# Reading an interface: a nanobody on the Pleionea Hpt domain-containing protein

The surface covered here is a mostly helical face of the target. Leucines and an isoleucine give it a greasy core, acidic residues lie along it, and a small polar patch of histidine, serine and asparagine sits to one side. The target is the Hpt domain-containing protein from Pleionea, and the binder is a nanobody, a single antibody domain that reaches its target mainly through three loops, CDR1 to CDR3. The structures and the effects on binding described below were all computed; none was measured.

Target sequence: MKEKILELKELLGDDFGILVEAYDVDNRKVLIDVEKHLSNQDAQQVANSIHSIKGASANLGAVELTQLCQAMEQSARGGDLSGAEEQLVTIKQLFEEAVTILKSV

Starting nanobody: QVQLVESGGGLVQPGGSLRLSCAASGSDLRFIFVGWYRQAPGEQRESVASMDSDGSTRYADSVKGRFTISRDNAKNTVALQMNSLKPEDTAVYYCHAFIRSEHGSGLYWGQGTQVTVSS

Backbone model:
Amino acid sequence: MKEKILELKELLGDDFGILVEAYDVDNRKVLIDVEKHLSNQDAQQVANSIHSIKGASANLGAVELTQLCQAMEQSARGGDLSGAEEQLVTIKQLFEEAVTILKSV
Amino acid sequence: QVQLVESGGGLVQPGGSLRLSCAASGSDLRFIFVGWYRQAPGEQRESVASMDSDGSTRYADSVKGRFTISRDNAKNTVALQMNSLKPEDTAVYYCHAFIRSEHGSGLYWGQGTQVTVSS
């Protein structure tokens, strides 16, 4: 993750801070949506929301976060939300780690 | 899958104007961040202008007052109006965007459009 982020920072220059804020703010809103959809037992909306986080995180090289988002998405697409609450706890932790890395460079 | 396509490049005399456009293909898209970058032969790609999701803009010092970035959310397009063009503006111009959608989110580059400023 860190090497890809340093390349982006060099390319984007002063715009890098805008990218970091966009990732943080928008994905944080999406995580709130995932919680809402999970509380409503809406498996398709859980899958749709987590897919967005997966895509954004993959482009930054957040491999573990991407993999866990993919696993949750696949289960939710099949209508299976068992274990989704535990997955979401870990996804939030990995998301905070990714944001910390983005802000540390 | 999202694709960015630039258009509007070409050959123009010094002092002339061009308008570049960057179109995102797909439905239910939102531009979170978009920027115009350029690369002249033998040089590294450099930032020209950018816009964030709330419409705040930034410009390289070399283009301030001459270039204007704008966005049309209804058409999923971003434009770069280039006025008072100089030979030094000759480059391939690329758009780069962070785009969010339910079907494909992330960072995308266009293929570029050539701008040549020559008498």

Numbering runs sequentially along each chain. In the starting model, the binder's CDR1 residue Phe33 packed on the target's Asp15 and Ile18, while CDR3 lay across the target's Leu8, Leu12, Leu19, Ala22 and Asp26. Each step below tested one or two swaps on the working design, meaning the best one so far.

## 1. S50A

Ser50, in CDR2, hydrogen-bonded to the target's Asp15. The swap to alanine removed its hydroxyl group.

On the matter of S50A, binding was predicted to suffer, so the working design stayed as it was. Ala50 had no reliably modelled position. The likely reason is the lost hydrogen bond, which alanine's side chain cannot make.

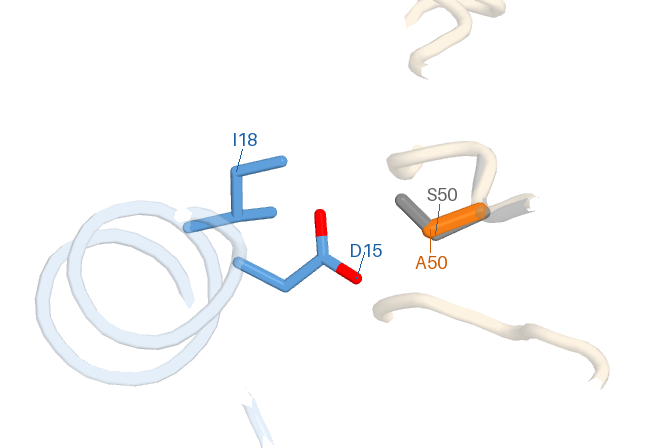
S50A laid onto the earlier pose, with the old side chain in gray, the new one in orange and the target's Asp15 and Ile18 in blue. Each close-up shows one of several predicted models, with close polar atoms joined by dashes; the text goes by what most predictions agree on, which may be fewer bonds.

## 2. G106K

Gly106, in CDR3, made only slight contact with the target's Gly55 and Asn59. The swap put a long, positively charged side chain there.

With the working design as the baseline, G106K was predicted to raise affinity by a large margin, and it was carried forward. Lys106 now packed on Gly55 and Asn59, and Phe33 gained packing on Leu12 and Leu19. Arg30 lost its salt bridge with Asp26. The gain probably came in part from lysine's reach, since glycine has no side chain to offer.

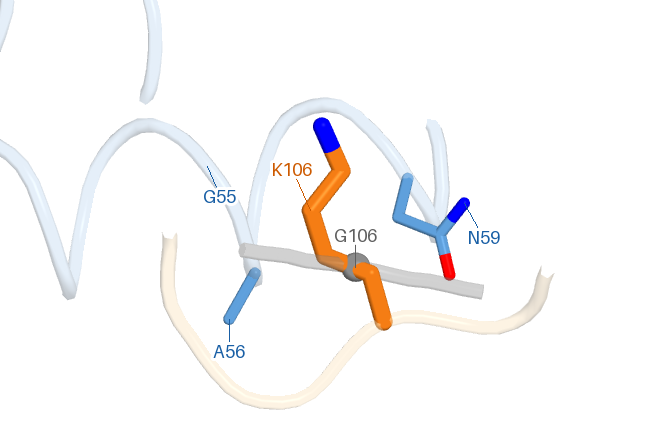
G106K beside the target's Gly55, Ala56 and Asn59.

## 3. I32L and F33L

Both swaps fell in CDR1. Ile32 packed on the target's Ala22, and Phe33 on Leu12, Asp15, Ile18 and Leu19.

In simulations of the complex, the double variant was predicted to bind less favorably than the working design, which was kept. Leu32 made only light contact with Ile18, Ala22 and Asp26, while Leu33 kept Asp15 and Ile18 but lost the two leucines. The thinner packing may have contributed, though the pair leaves each swap's share unknown.

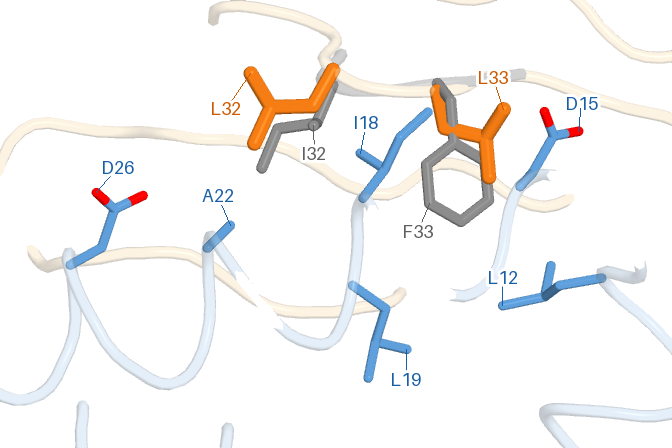
I32L and F33L near the target's Leu12, Asp15, Ile18, Leu19, Ala22 and Asp26.

## 4. R100V and L107P

Both residues sit in CDR3. Arg100 formed a salt bridge with the target's Asp26. Leu107 packed on Leu12, and its backbone hydrogen-bonded to Asn59.

Computed for R100V with L107P: much weaker binding to the target. The working design did not change. Neither new residue had a dependable modelled position. Valine carries no charge to pair with Asp26, a plausible cause, but the proline may have done harm as well.

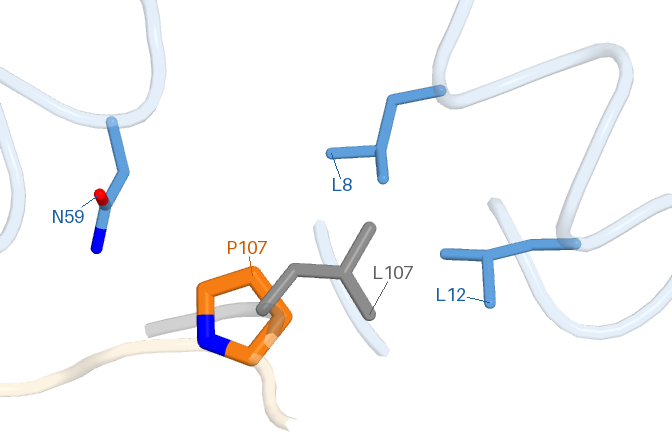
L107P near the target's Leu8, Leu12 and Asn59.

## 5. L29I and S105T

Leu29, in CDR1, had no steady contact with the target. Ser105, in CDR3, hydrogen-bonded to the target's Asp26.

L29I with S105T was predicted to weaken affinity greatly, and neither swap was kept. Thr105 still bonded to Asp26, and Ile29 still had no steady contact. Phe33 lost its packing on Leu12 and Leu19, yet Tyr37, Ser47 and Arg58 gained hydrogen bonds to the target. These mixed changes do not explain so large a drop.

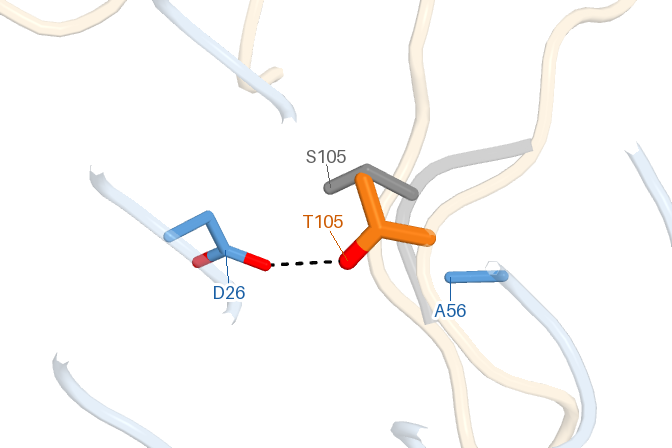
S105T near the target's Asp26 and Ala56.

## 6. F33L and S105T

The S105T swap returned, this time beside F33L. Phe33 packed on the target's Leu12, Asp15, Ile18 and Leu19, and Ser105 hydrogen-bonded to Asp26.

On the matter of this pair, binding was predicted to improve, and both swaps joined the working design. Thr105 kept the bond to Asp26, but Leu33 packed only on Asp15, and Arg45 and Leu107 each lost a leucine contact. The visible contacts mostly shrank, so they do not account for the gain.

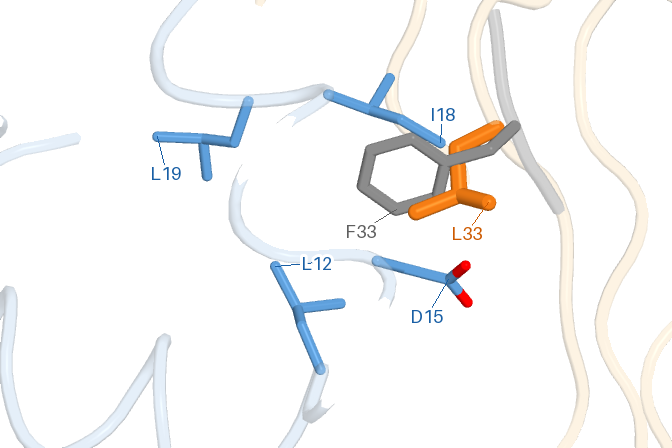
F33L near the target's Leu12, Asp15, Ile18 and Leu19.

## 7. I32L and F98L

Ile32 lightly touched the target's Ile18. Phe98, in CDR3, packed on Leu19 and Ala22. Both became leucine.

With the working design as the baseline, the pair was predicted to raise affinity, and both swaps were carried forward. Leu98 packed on Ile18 and Leu19, while Leu32 lightly touched Ile18, Ala22 and Asp26. Leucine may simply suit this nonpolar patch at position 98, although the pair does not separate the two effects.

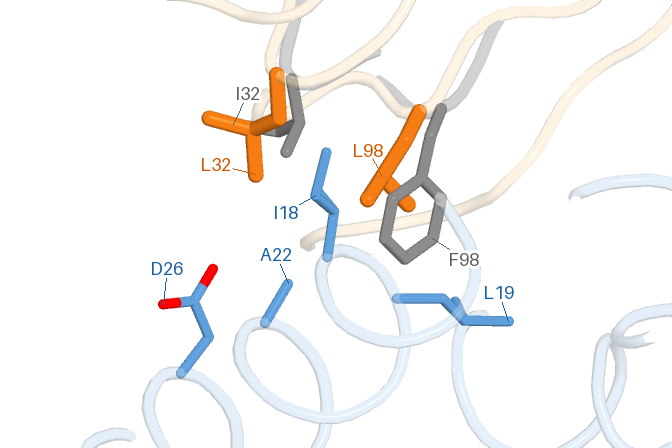
I32L and F98L near the target's Ile18, Leu19, Ala22 and Asp26.

## 8. H103S and G104R

His103 hydrogen-bonded to the target's His51, and its CDR3 neighbor Gly104 lightly touched Ser52.

In simulations, this variant was expected to bind less favorably than the working design, which stayed in place. Arg104 took up a hydrogen bond to His51 and packed on Ser52, and the backbone of Ser103 bonded to Ser52. Lys106 and Leu107 also gained packing. On contacts alone, the result is unexplained.

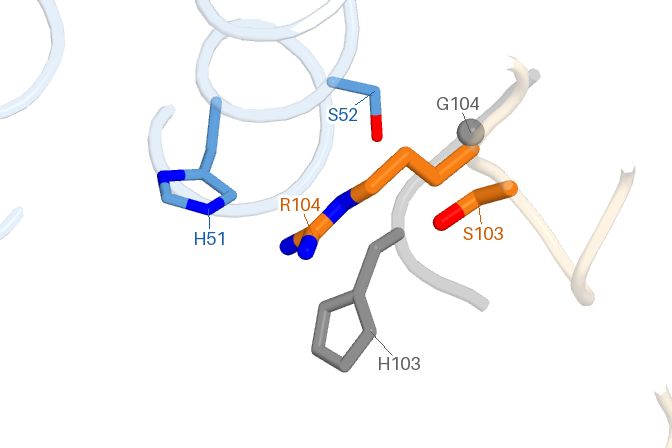
H103S and G104R, with the old binder laid onto the new pose, near the target's His51 and Ser52.

## 9. R100E

Arg100 still held its salt bridge with the target's Asp26. This lone swap reversed the charge.

Computed for R100E: weaker binding to the target. The working design kept its arginine. Glu100 sat close to Asp26, and two negative charges in proximity probably repelled each other where opposite charges had attracted.

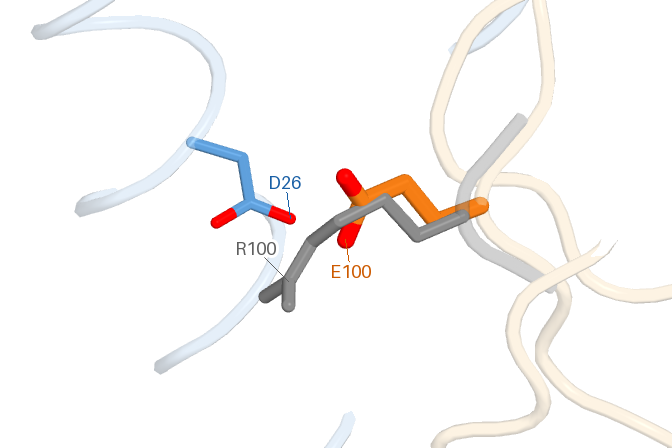
R100E beside the target's Asp26.

## 10. L33I and T105S

Leu33 packed on the target's Asp15 and Ile18. Thr105 packed on Asp26 and hydrogen-bonded to it.

The pair was predicted to weaken affinity, and neither swap was adopted. Ile33 kept the same contacts, and Ser105 kept its own while adding hydrogen bonds to the backbone of Ala22 and, through its own backbone, to Asn27. Elsewhere His103 lost its bond to His51, and the binder's Asp52 came close to the target's Asp15. That meeting of like charges may have cost something.

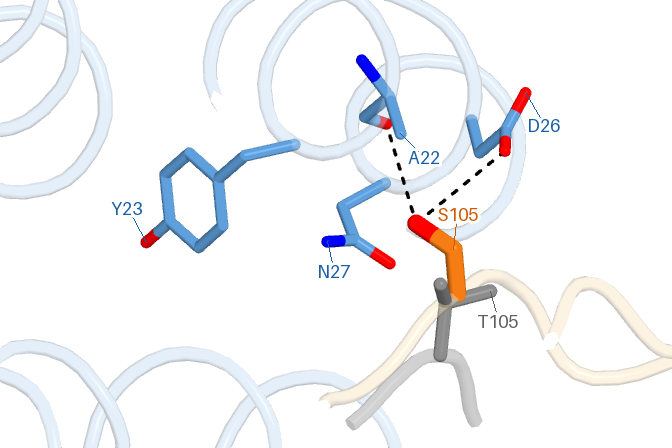
T105S near the target's Ala22, Tyr23, Asp26 and Asn27.

## 11. L32I and L107H

L32I restored the starting residue at a position that only lightly touched the target's Ile18, Ala22 and Asp26. Leu107 held Asn59 through a backbone hydrogen bond.

On the matter of L32I with L107H, binding was predicted to improve, and both swaps entered the working design. His107 kept the backbone bond and packed on Leu8 and Leu19. Tyr37 and His96 regained packing on Leu12. The histidine ring's added contact may have helped, but the swaps were not tested apart.

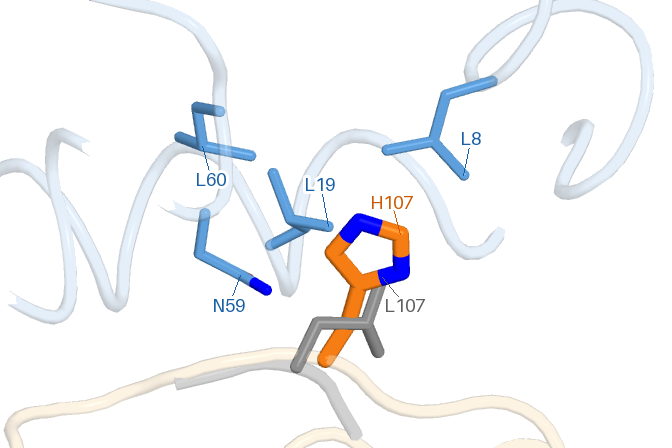
L107H near the target's Leu8, Leu19, Asn59 and Leu60.

## 12. R100N and G104N

Arg100 formed the salt bridge with the target's Asp26, and Gly104 lightly touched Ser52 and Ala56.

With the working design as the baseline, the pair was predicted to lower affinity by a large margin, and it was dropped. Asn100 still hydrogen-bonded to Asp26, and Asn104 touched the same residues as before. His103 lost its bond to His51. Asparagine is polar but uncharged, so the lost salt bridge is a likely contributor.

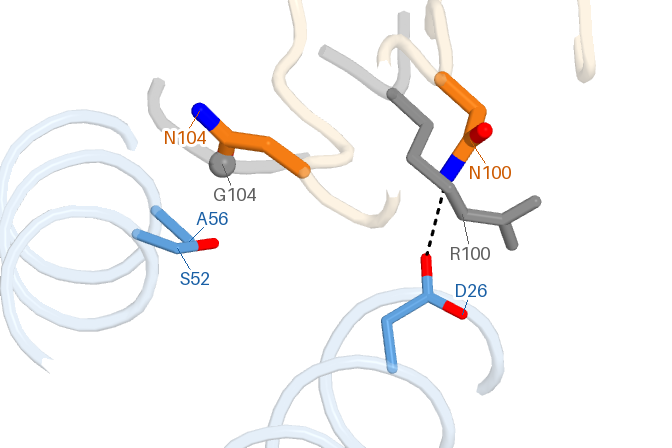
R100N and G104N near the target's Asp26, Ser52 and Ala56.

## 13. L98F and K106M

Leu98 packed on the target's Ile18 and Leu19, and Lys106 on Gly55 and Asn59.

In simulations, this variant was predicted to bind far less favorably than the working design, which was retained. Phe98 packed on Leu19 and Ala22, giving up Ile18, while Met106 kept both of its neighbors. His107 lost its packing on Leu19. The poorer fit around these nonpolar residues may be part of the reason.

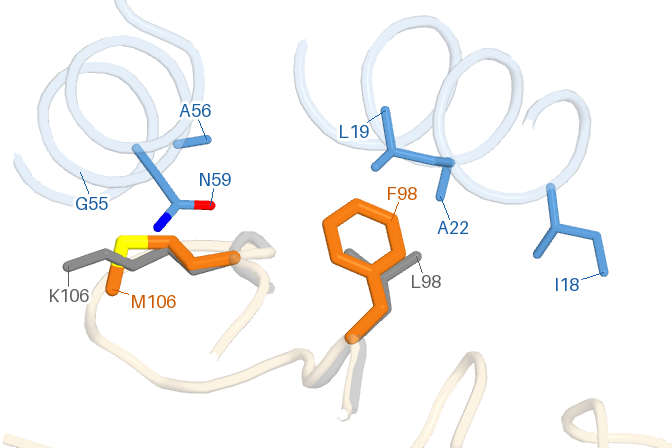
L98F and K106M near the target's Ile18, Leu19, Ala22, Gly55, Ala56 and Asn59.

## 14. S50H

Ser50 came up again, still hydrogen-bonded to the target's Asp15. This time the replacement was larger and still polar.

Computed for S50H: much weaker binding to the target. Serine stayed in the working design. His50 had no trustworthy modelled position, and the bond to Asp15 was gone. As with alanine, that loss is the likeliest cause.

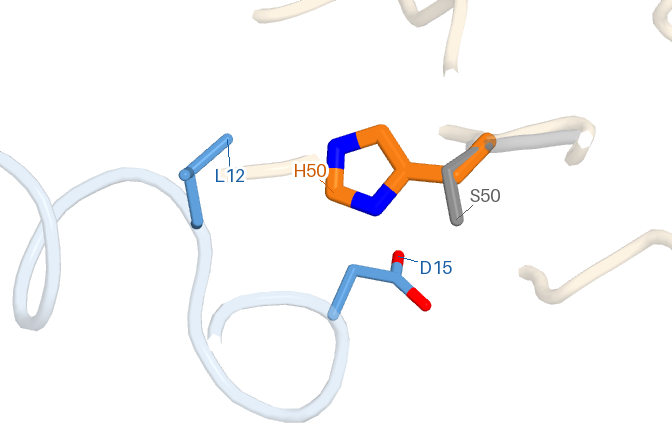
S50H near the target's Leu12 and Asp15.

## 15. T105H and H107G

Thr105 hydrogen-bonded to the target's Asp26. His107 packed on Leu8 and Leu19, with its backbone bonded to Asn59.

The pair was predicted to weaken affinity greatly, and the working design was left alone. Neither new residue could be placed with confidence. Glycine has no side chain to cover the leucines, which probably hurt, though the histidine may share the blame.

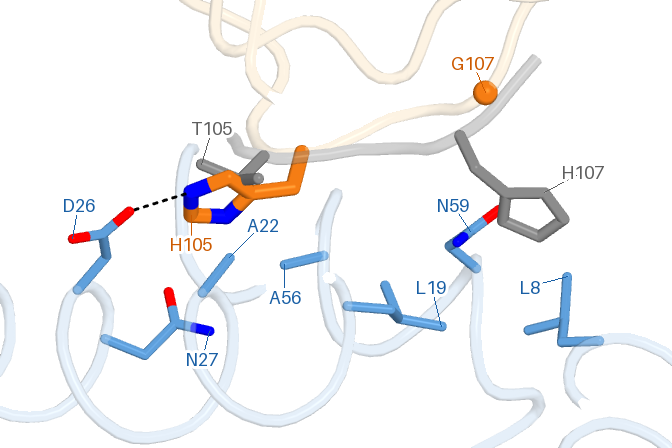
T105H and H107G near the target's Leu8, Leu19, Ala22, Asp26, Asn27, Ala56 and Asn59.

## 16. H103A and G104S

His103 hydrogen-bonded to the target's His51, and Gly104 lightly touched Ser52 and Ala56.

On the matter of H103A with G104S, binding was predicted to suffer, and neither swap was kept. Ser104 packed on Ser52 and bonded to its backbone, but Ala103 only grazed Asp26, Val30 and Ser52. Alanine's side chain cannot replace the bond to His51, which may explain the loss.

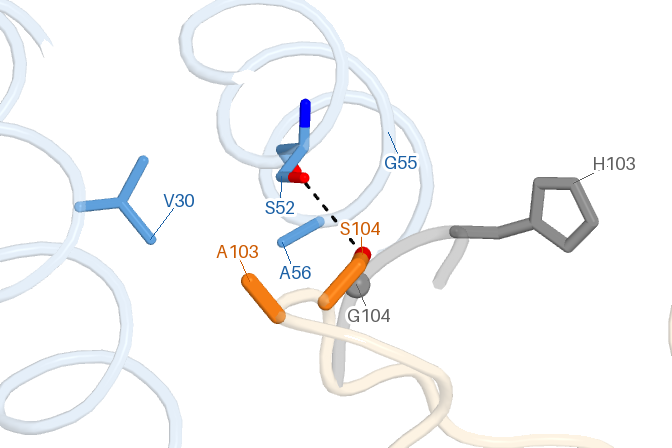
H103A and G104S, with the old binder laid onto the new pose, near the target's Val30, Ser52, Gly55 and Ala56.

## The final design

The design from step 11 was the overall best, predicted to bind far better than the start. It differs by F33L, F98L, S105T, G106K and L107H.

Final nanobody: QVQLVESGGGLVQPGGSLRLSCAASGSDLRFILVGWYRQAPGEQRESVASMDSDGSTRYADSVKGRFTISRDNAKNTVALQMNSLKPEDTAVYYCHALIRSEHGTKHYWGQGTQVTVSS

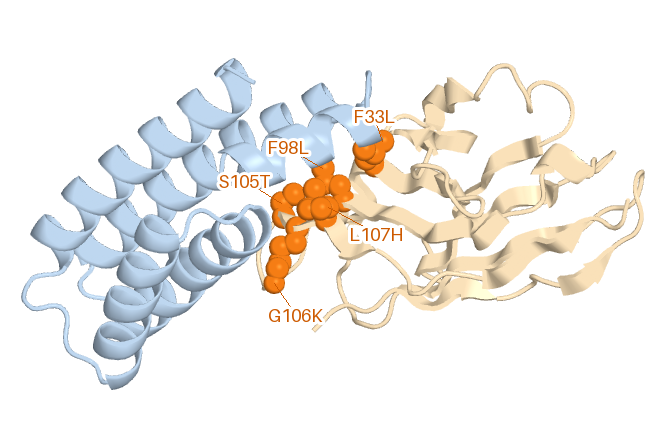
The whole final complex, with the target in pale blue, the binder in pale orange and the side chains that differ from the start as orange spheres.

## What this target wants from a binder

The predictions favor a positive charge at position 100, facing the target's Asp26. Glutamate alone was worse there, and valine and asparagine each fell in losing pairs. They also favor a small hydrogen-bonding residue at 50: serine reached Asp15, while alanine and histidine both lost.

At 106, filling the space over Gly55 and Asn59 paid off clearly with lysine. Methionine kept those contacts in a losing pair, so packing alone may not be enough. Leucine at 98 suits Ile18 and Leu19, and histidine at 107 suits Leu8 and Leu19, though both were tested only in pairs. Threonine at 105 keeps the bond to Asp26, but its own effect is unsettled, as is leucine's at 33. Position 32 gave no clear preference between isoleucine and leucine.

His103 and Gly104 are best left alone for now, since every pair that altered either was predicted to do worse. Above all, the predictions favor avoiding negative charge near Asp26, the loss of the hydrogen bond to Asp15, and gaps over the leucines.